Designing a minibinder against a minor tail protein

A phenylalanine lies on a strand near the end of the target, a minor tail protein, with an arginine and a second phenylalanine just after it. What does such a surface ask of a 73-residue minibinder?

Target sequence: MAGFTDYLEDKVLEHVFGGNAYSAPSTLYVALYTVAPTDTGGGTEVSGGAYARQTAAFTVSGTNPTQASNSAAVEYPTATANYGTVVAVGIFDASSSGNLLAYANLTASKVVSTGDVFRFNSGDLDVTLA

Starting binder: QRPNGWYMVGSIDDDQLNARLDFDNGIAEIEAASGDDVRRYPIPDPDMSDEEVDALGREYARQFREERARRAA

This is the structural model for those sequences.
């Protein structure tokens, strides 16, 4: 399951139809979750140890549909504490706090233990509107 | 030597393959999102660069998908 949050949807509609501009975030951050968020946010983000949201750059390409894909790998630091079972990923506009823009469940959850890497290869994070 | 872990964690909105790389034993396990098809491939160099890891993931994903297609046919 993938989706834009209510926050982002509202901003897009305000920008296109409401006369209220939305500025693109200067940097996007990818967060991991042990309990998936919903359209309103929530969920439980990984915390502890070396975990921190990682920056991602996207390339937008194609038509019908247009797709955004990460242009380089997104790799978390080697875990120094267990993350737990990672079930979902989210895209934020800030390295901490900020606004959740989009999220998706992983098709299969992954246990990430101390000593493990968790990495999205280039092109593994795809975002479309369909 | 690179650390073990999850190196190819499928895309949010597309077909998803996942890879657990075990550099200690030289094994890349590629796994379908369904969880019922897992294949093992060799890791040729435990000191691979980031670019080489990305390339290996893409190549093994291609091979995995070809093997699945052959079995389904």

Every structure and binding effect here is a model's prediction, not an experimental finding. Each variant makes replacements in the working design, the best binder so far, and its replacements are carried forward only if it does better.

1. Problem: The starting binder has no reliable placement on the target, so it has no contacts to read. What follows from P3L and V9T in its loops, with V53I in its first helix? Solution: Predicted binding is weaker, and the starting design stays. The variant also lacks a reliable placement, so contacts cannot explain the difference.

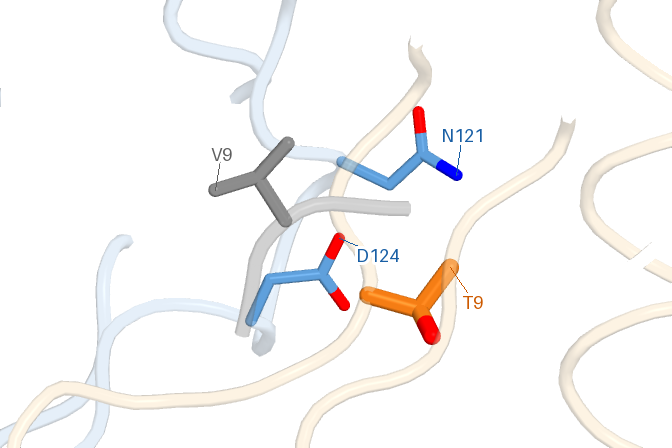
V9T near target Asn121 and Asp124, with the old side chain gray, the new one orange and target residues blue, as in all the close-ups. Each close-up shows one of several predicted models, with close polar atoms joined by dashes; the text follows the consensus of the predictions, so the two can differ.

2. Problem: Binder loop residues Ile12 and Asp14 likewise have no defined contacts. How do I12N and D14T fare? Solution: They bring a predicted gain and enter the working design. The binder now has a placement, with Asn12 against target Met1 and Thr14 making no lasting contact. So small a contact hardly explains the gain, and neither replacement can take sole credit.

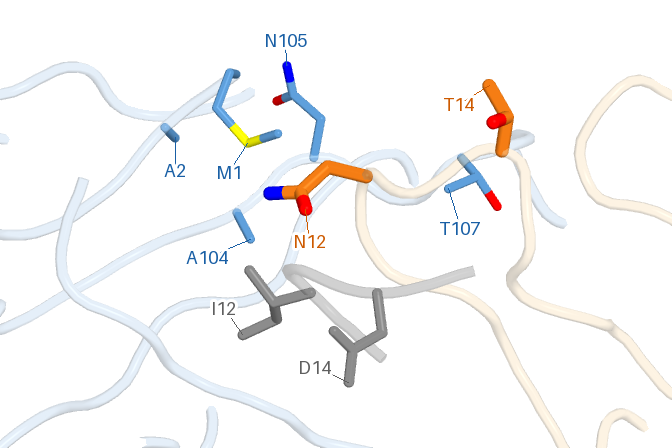
I12N and D14T with target Met1, Ala2, Ala104, Asn105 and Thr107.

3. Problem: Gly5, in the binder's first strand, grazes target Asp116 and Val117, while binder Asn12 rests on target Met1. What do G5I and N12A do? Solution: They are predicted to destabilize the complex greatly, and the placement becomes uncertain. Position 5 may lack room for a side chain, though losing the asparagine could also matter.

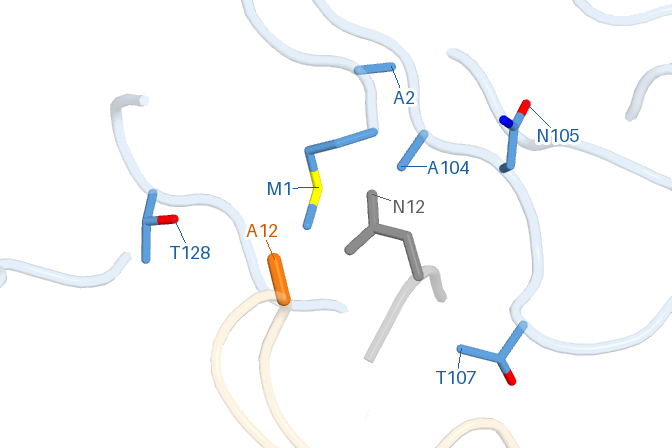
N12A with target Met1, Ala2, Asn105 and Thr107.

4. Problem: Binder Gly10 brushes target Leu106 and Thr107, and binder Val53 brushes target Arg119 and Asn121. What happens with the larger side chains of G10M and V53W? Solution: The predicted loss is large, with no dependable binding position. Glycine may allow a loop shape that other residues resist, or tryptophan may crowd the helix.

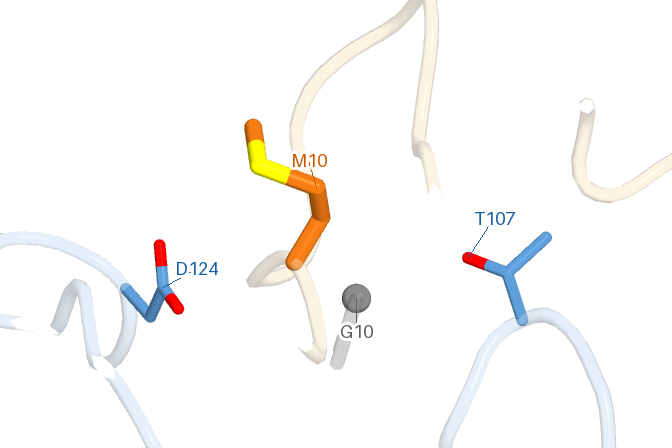
G10M beside target Thr107 and Asp124.

5. Problem: Binder Arg2 forms a salt bridge with target Glu75 and lies near the like-charged target Arg119. Binder Val9 nestles against target Lys110, Phe118 and Phe120. How do R2K and V9T perform? Solution: Predicted binding is much weaker, and the binder no longer docks convincingly. Lysine keeps the charge, while threonine puts a hydroxyl beside aromatic rings. That makes V9T a plausible cause, although it is not tested alone.

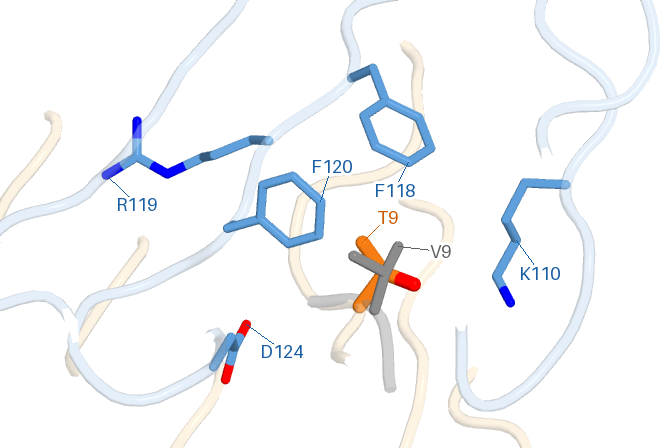
V9T with target Lys110, Phe118, Phe120 and Asp124.

6. Problem: Binder Ser11 lightly contacts target Thr107, Asp124 and Asp126, and binder Val53 skims target Arg119 and Asn121. What comes of S11D with V53W? Solution: A large predicted loss follows, leaving the placement unresolved. A new carboxylate could be repelled by the two target aspartates. However, V53W also appears in variant 4 and could account for both losses.

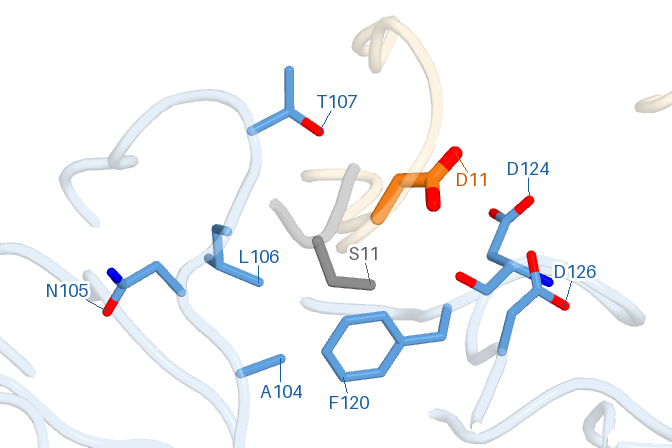
S11D near target Thr107, Asp124 and Asp126.

7. Problem: Binder Pro3 leans on target Val117. In the binder's strands, Met8 just reaches target Arg119, Asn121 and Asp124, and Ala33 meets target Thr107. What is the effect of P3G, M8F and A33V? Solution: They are predicted to stabilize the complex greatly, and all three join the working design. The binder shifts on the target. Its Phe8 sits against target Leu106, Phe118, Phe120 and Asp124, with backbone hydrogen bonds to target Arg119 and Asn121. Binder Val33 meets target Ala108, and binder Gly3 has no steady partner. Binder Gln16 gains hydrogen bonds to the backbone of target Thr107 and Ala108, while binder Arg2 loses its salt bridge and binder Asn18 its hydrogen bond to target Lys110. A ring filling the hydrophobic patch and helping two strands pair is an attractive explanation, but the three replacements share the credit.

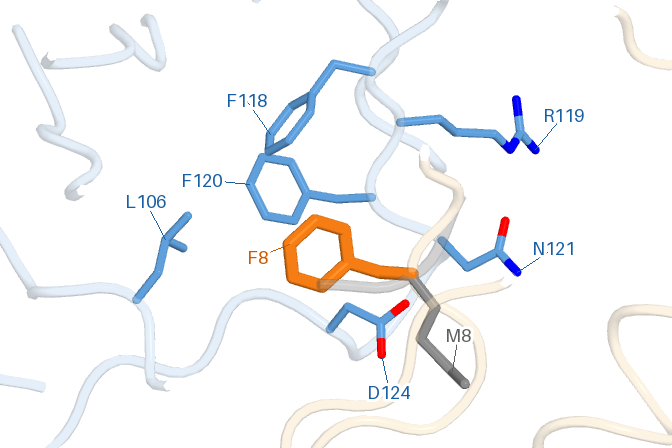
M8F among target Leu106, Phe118, Arg119, Phe120, Asn121 and Asp124.

8. Problem: Binder Gln1 has no stable contact, and Asn18, in the binder's second strand, lies against target Lys110. Where do Q1S and N18A lead? Solution: Predicted binding is stronger, and the working design takes both. Binder Ser1 remains free, and Ala18 only grazes target Lys110. Binder Phe8 now reaches that lysine and binder Ser11 gains a hydrogen bond to target Asp124, though binder Gln16 no longer presses against target Ala108. The smaller alanine may let the lysine settle beside the ring, but its effect is not separated from that of Q1S.

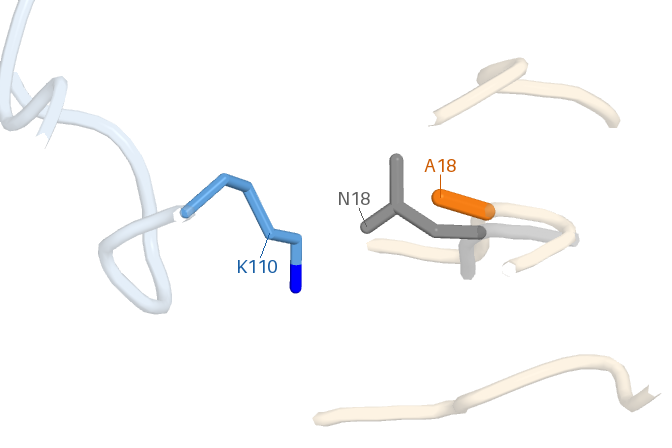
N18A beside target Lys110.

9. Problem: Binder Asn4 shares a backbone hydrogen bond with target Val117, while binder Ser34 has no regular partner. What do N4D and S34A bring? Solution: The complex is predicted to be far less stable, with no clear docking position. Aspartate could make the same backbone bond, so that contact does not explain the loss. Repulsion from nearby target Asp116 is one possibility.

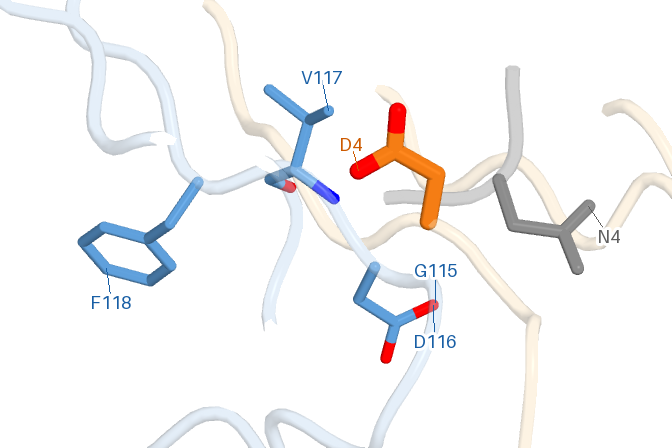
N4D with target Gly115, Asp116, Val117 and Phe118.

10. Problem: Binder Phe8 contacts target Lys110, Phe118, Phe120 and Asp124, and its backbone pairs with target Arg119 and Asn121. Binder Asn12 skims target Asp126. What about F8Y and N12D? Solution: The result is a large predicted loss. Tyr8 keeps the backbone bonds but loses contact with target Lys110, and binder Gln16 trades its hydrogen bond to target Ala108 for another to target Thr107. The added hydroxyl may fit the patch poorly, and binder Asp12, still skimming target Asp126, brings like charges together.

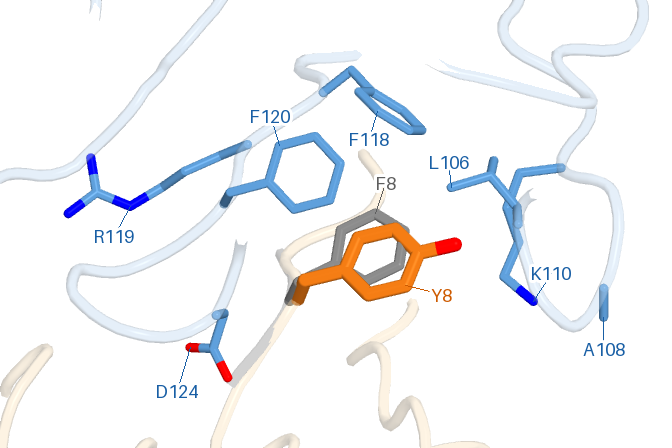
F8Y with target Leu106, Lys110, Phe118, Phe120 and Asp124.

11. Problem: Binder Phe8 occupies the aromatic patch, binder Arg20 forms a salt bridge with target Asp116, and binder Val33 rests on target Thr107 and Ala108. How does the combination F8H, R20A and V33A do? Solution: It is predicted to destabilize the complex severely, and no trustworthy placement remains. Histidine is smaller and more polar than phenylalanine, and the alanines remove a charge and some hydrophobic surface. Any of these could be responsible.

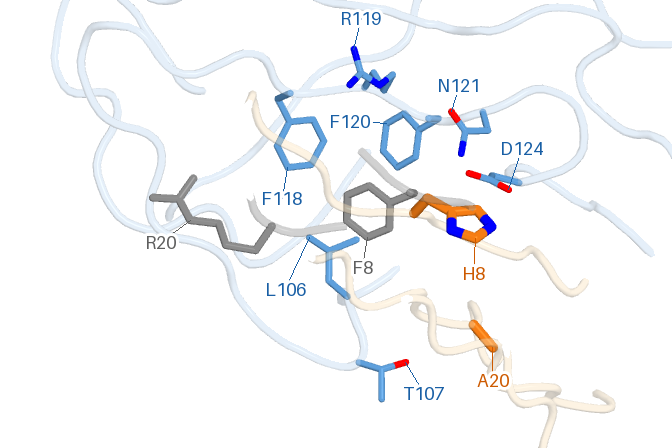
F8H and R20A with target Leu106, Phe118, Arg119, Phe120 and Asp124.

12. Problem: Binder Phe8 spans target Lys110, Phe118, Phe120 and Asp124, whereas binder Asn12 only brushes target Asp126. What happens with F8L and N12F? Solution: Predicted binding is far weaker. Leu8 keeps the backbone pairing and both target phenylalanines, but reaches neither target Lys110 nor Asp124. Binder Phe12 finds target Leu106 and Leu125, and binder Asp50 gains a salt bridge with target Arg119, yet binder Ser11 loses its hold on target Asp124. The new contacts apparently cannot repay a less filled patch and a loosened loop.

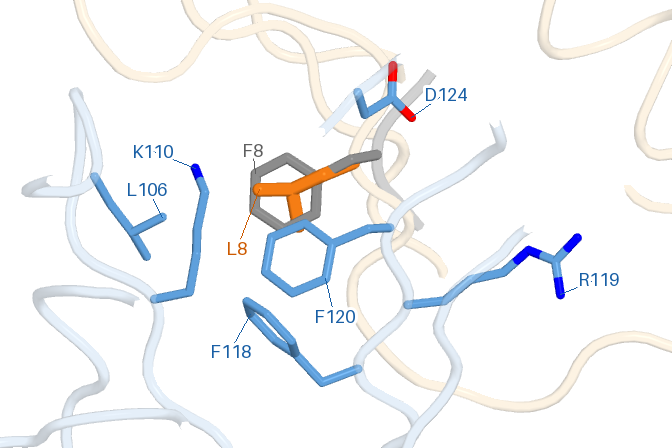
F8L with target Lys110, Phe118, Phe120 and Asp124.

13. Problem: Binder Gly5 grazes target Asp116 and Val117. The backbone of binder Val9 hydrogen-bonds to target Asp124, which binder Leu17 also just reaches. What results from G5A, V9G and L17A? Solution: There is a large predicted loss, and the binding position is uncertain. As in variant 3, a side chain at position 5 may be unwelcome. Trimming valine and leucine could also loosen the binder's own structure.

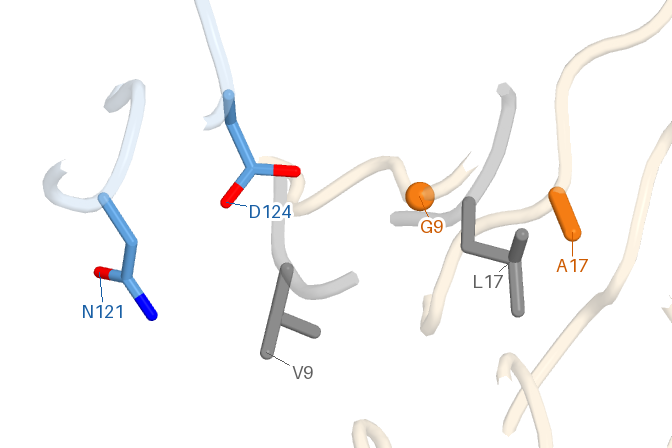
V9G and L17A near target Asn121 and Asp124.

14. Problem: Binder Val9 bonds through its backbone to target Asp124. Binder Gln16 lies against target Thr107 and hydrogen-bonds to the backbone there and at target Ala108. How do V9Y and Q16R fare? Solution: Predicted binding is much weaker, without a credible placement. Glutamine's amide both donates and accepts hydrogen bonds, whereas arginine's longer side chain only donates and may miss these partners. Tyrosine might also distort the loop.

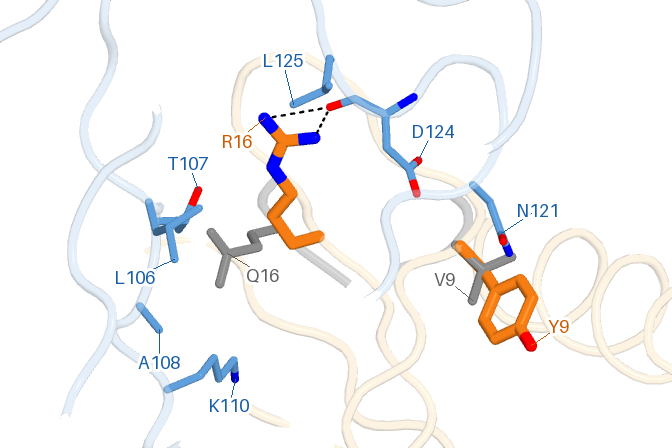
Q16R and V9Y with target Thr107, Ala108, Lys110 and Asp124.

15. Problem: The backbone of binder Gly10 hydrogen-bonds to target Asp124, and binder Glu31 forms a salt bridge with target Lys110. What do G10D and E31K do? Solution: They are predicted to destabilize the complex sharply, leaving no settled arrangement. Each puts a charge near a like charge on the target, so repulsion is a likely factor. Losing glycine's flexibility could matter too, as in variant 4.

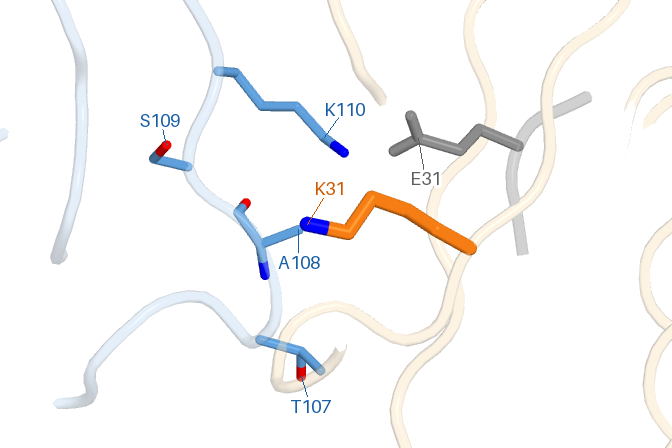
E31K with target Thr107, Ala108, Ser109 and Lys110.

16. Problem: Binder Arg2 lies near target Arg119, and binder Phe8 fills the aromatic patch. Binder Trp6 rests against target Lys110 and Phe118, hydrogen-bonds to the backbone of target Val111, and pairs its own backbone with target Val117 and Arg119. What follows from R2T, W6D and F8Y? Solution: The predicted loss is large, and the binder cannot be placed reliably. Aspartate cannot supply tryptophan's broad surface or its hydrogen-bond donor, which probably outweighs any relief of repulsion at position 2. F8Y, also present in variant 10, may contribute.

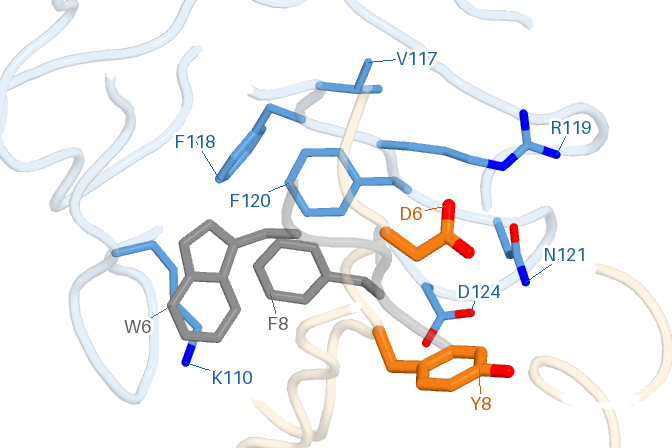
W6D and F8Y with target Lys110, Val117, Phe118, Arg119 and Phe120.

17. Problem: Binder Asn12 brushes target Asp126, while binder Gln16 hydrogen-bonds to the backbone of target Thr107 and Ala108 and binder Val33 lies against both residues. What comes of N12R, Q16L and V33L? Solution: Predicted binding is far weaker. Arg12 makes only glancing contacts, Leu33 keeps just target Thr107, and Leu16, with no polar side chain to bond, moves to target Phe120 and Asp124. Binder Arg2 regains its salt bridge with target Glu75, but binder Trp6 loses target Phe118, and binder Phe8 and Ser11 lose contacts with target Asp124. Removing the glutamine anchor may let the central interface slip.

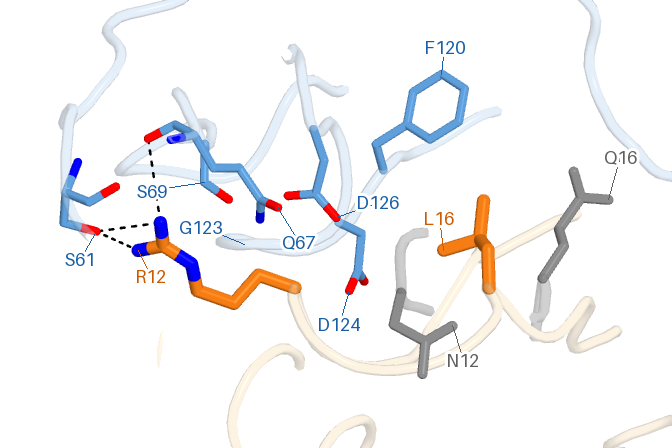
Q16L and N12R with target Gln67, Ser69, Phe120, Asp124 and Asp126.

The best design is variant 8, carrying Q1S, P3G, M8F, I12N, D14T, N18A and A33V. Its interface is modelled with confidence, and its predicted binding is far stronger than that of the starting design.

Final binder: SRGNGWYFVGSNDTDQLAARLDFDNGIAEIEAVSGDDVRRYPIPDPDMSDEEVDALGREYARQFREERARRAA

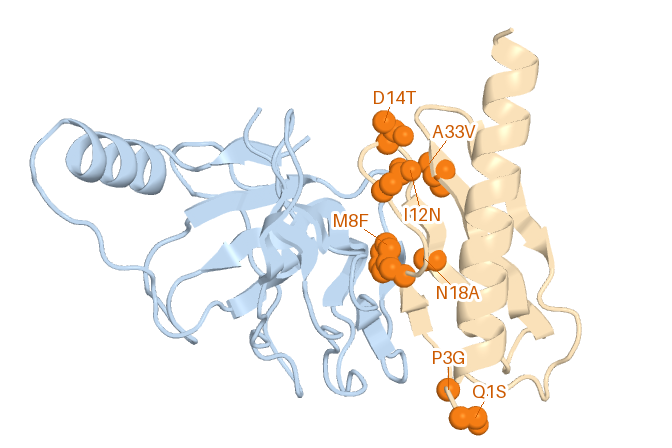
The whole final complex, with the target pale blue, the binder pale orange and the side chains that differ from the start as orange spheres.

What, then, does this target want? Every variant combines replacements, so preferences at single positions remain inferences. The predictions favor a binder strand that pairs with the backbone of target Val117, Arg119 and Asn121 through binder positions 4, 6 and 8. Binder Trp6 and Phe8 provide broad aromatic surfaces for target Lys110 and Phe118, with Phe8 also covering target Phe120, while binder Tyr7 lies against target Val117 and Arg119.

They also favor a loop of binder Val9, Gly10 and Ser11 that surrounds target Asp124 with hydrogen bonds. Target Thr107 and Ala108 suit an amide at binder position 16 and a compact hydrophobic side chain at 33. Binder Arg20 and Glu31 complement the charges of target Asp116 and Lys110, and a small residue at binder position 18 appears to leave useful room.

The predictions argue against tyrosine, histidine or leucine at binder position 8, and against replacing binder Trp6, Gln16 or the glycines at 5 and 10. They likewise discourage acidic side chains at binder positions 4 and 10 to 12, near the target's aspartates, and a positive charge at 31, facing its lysine.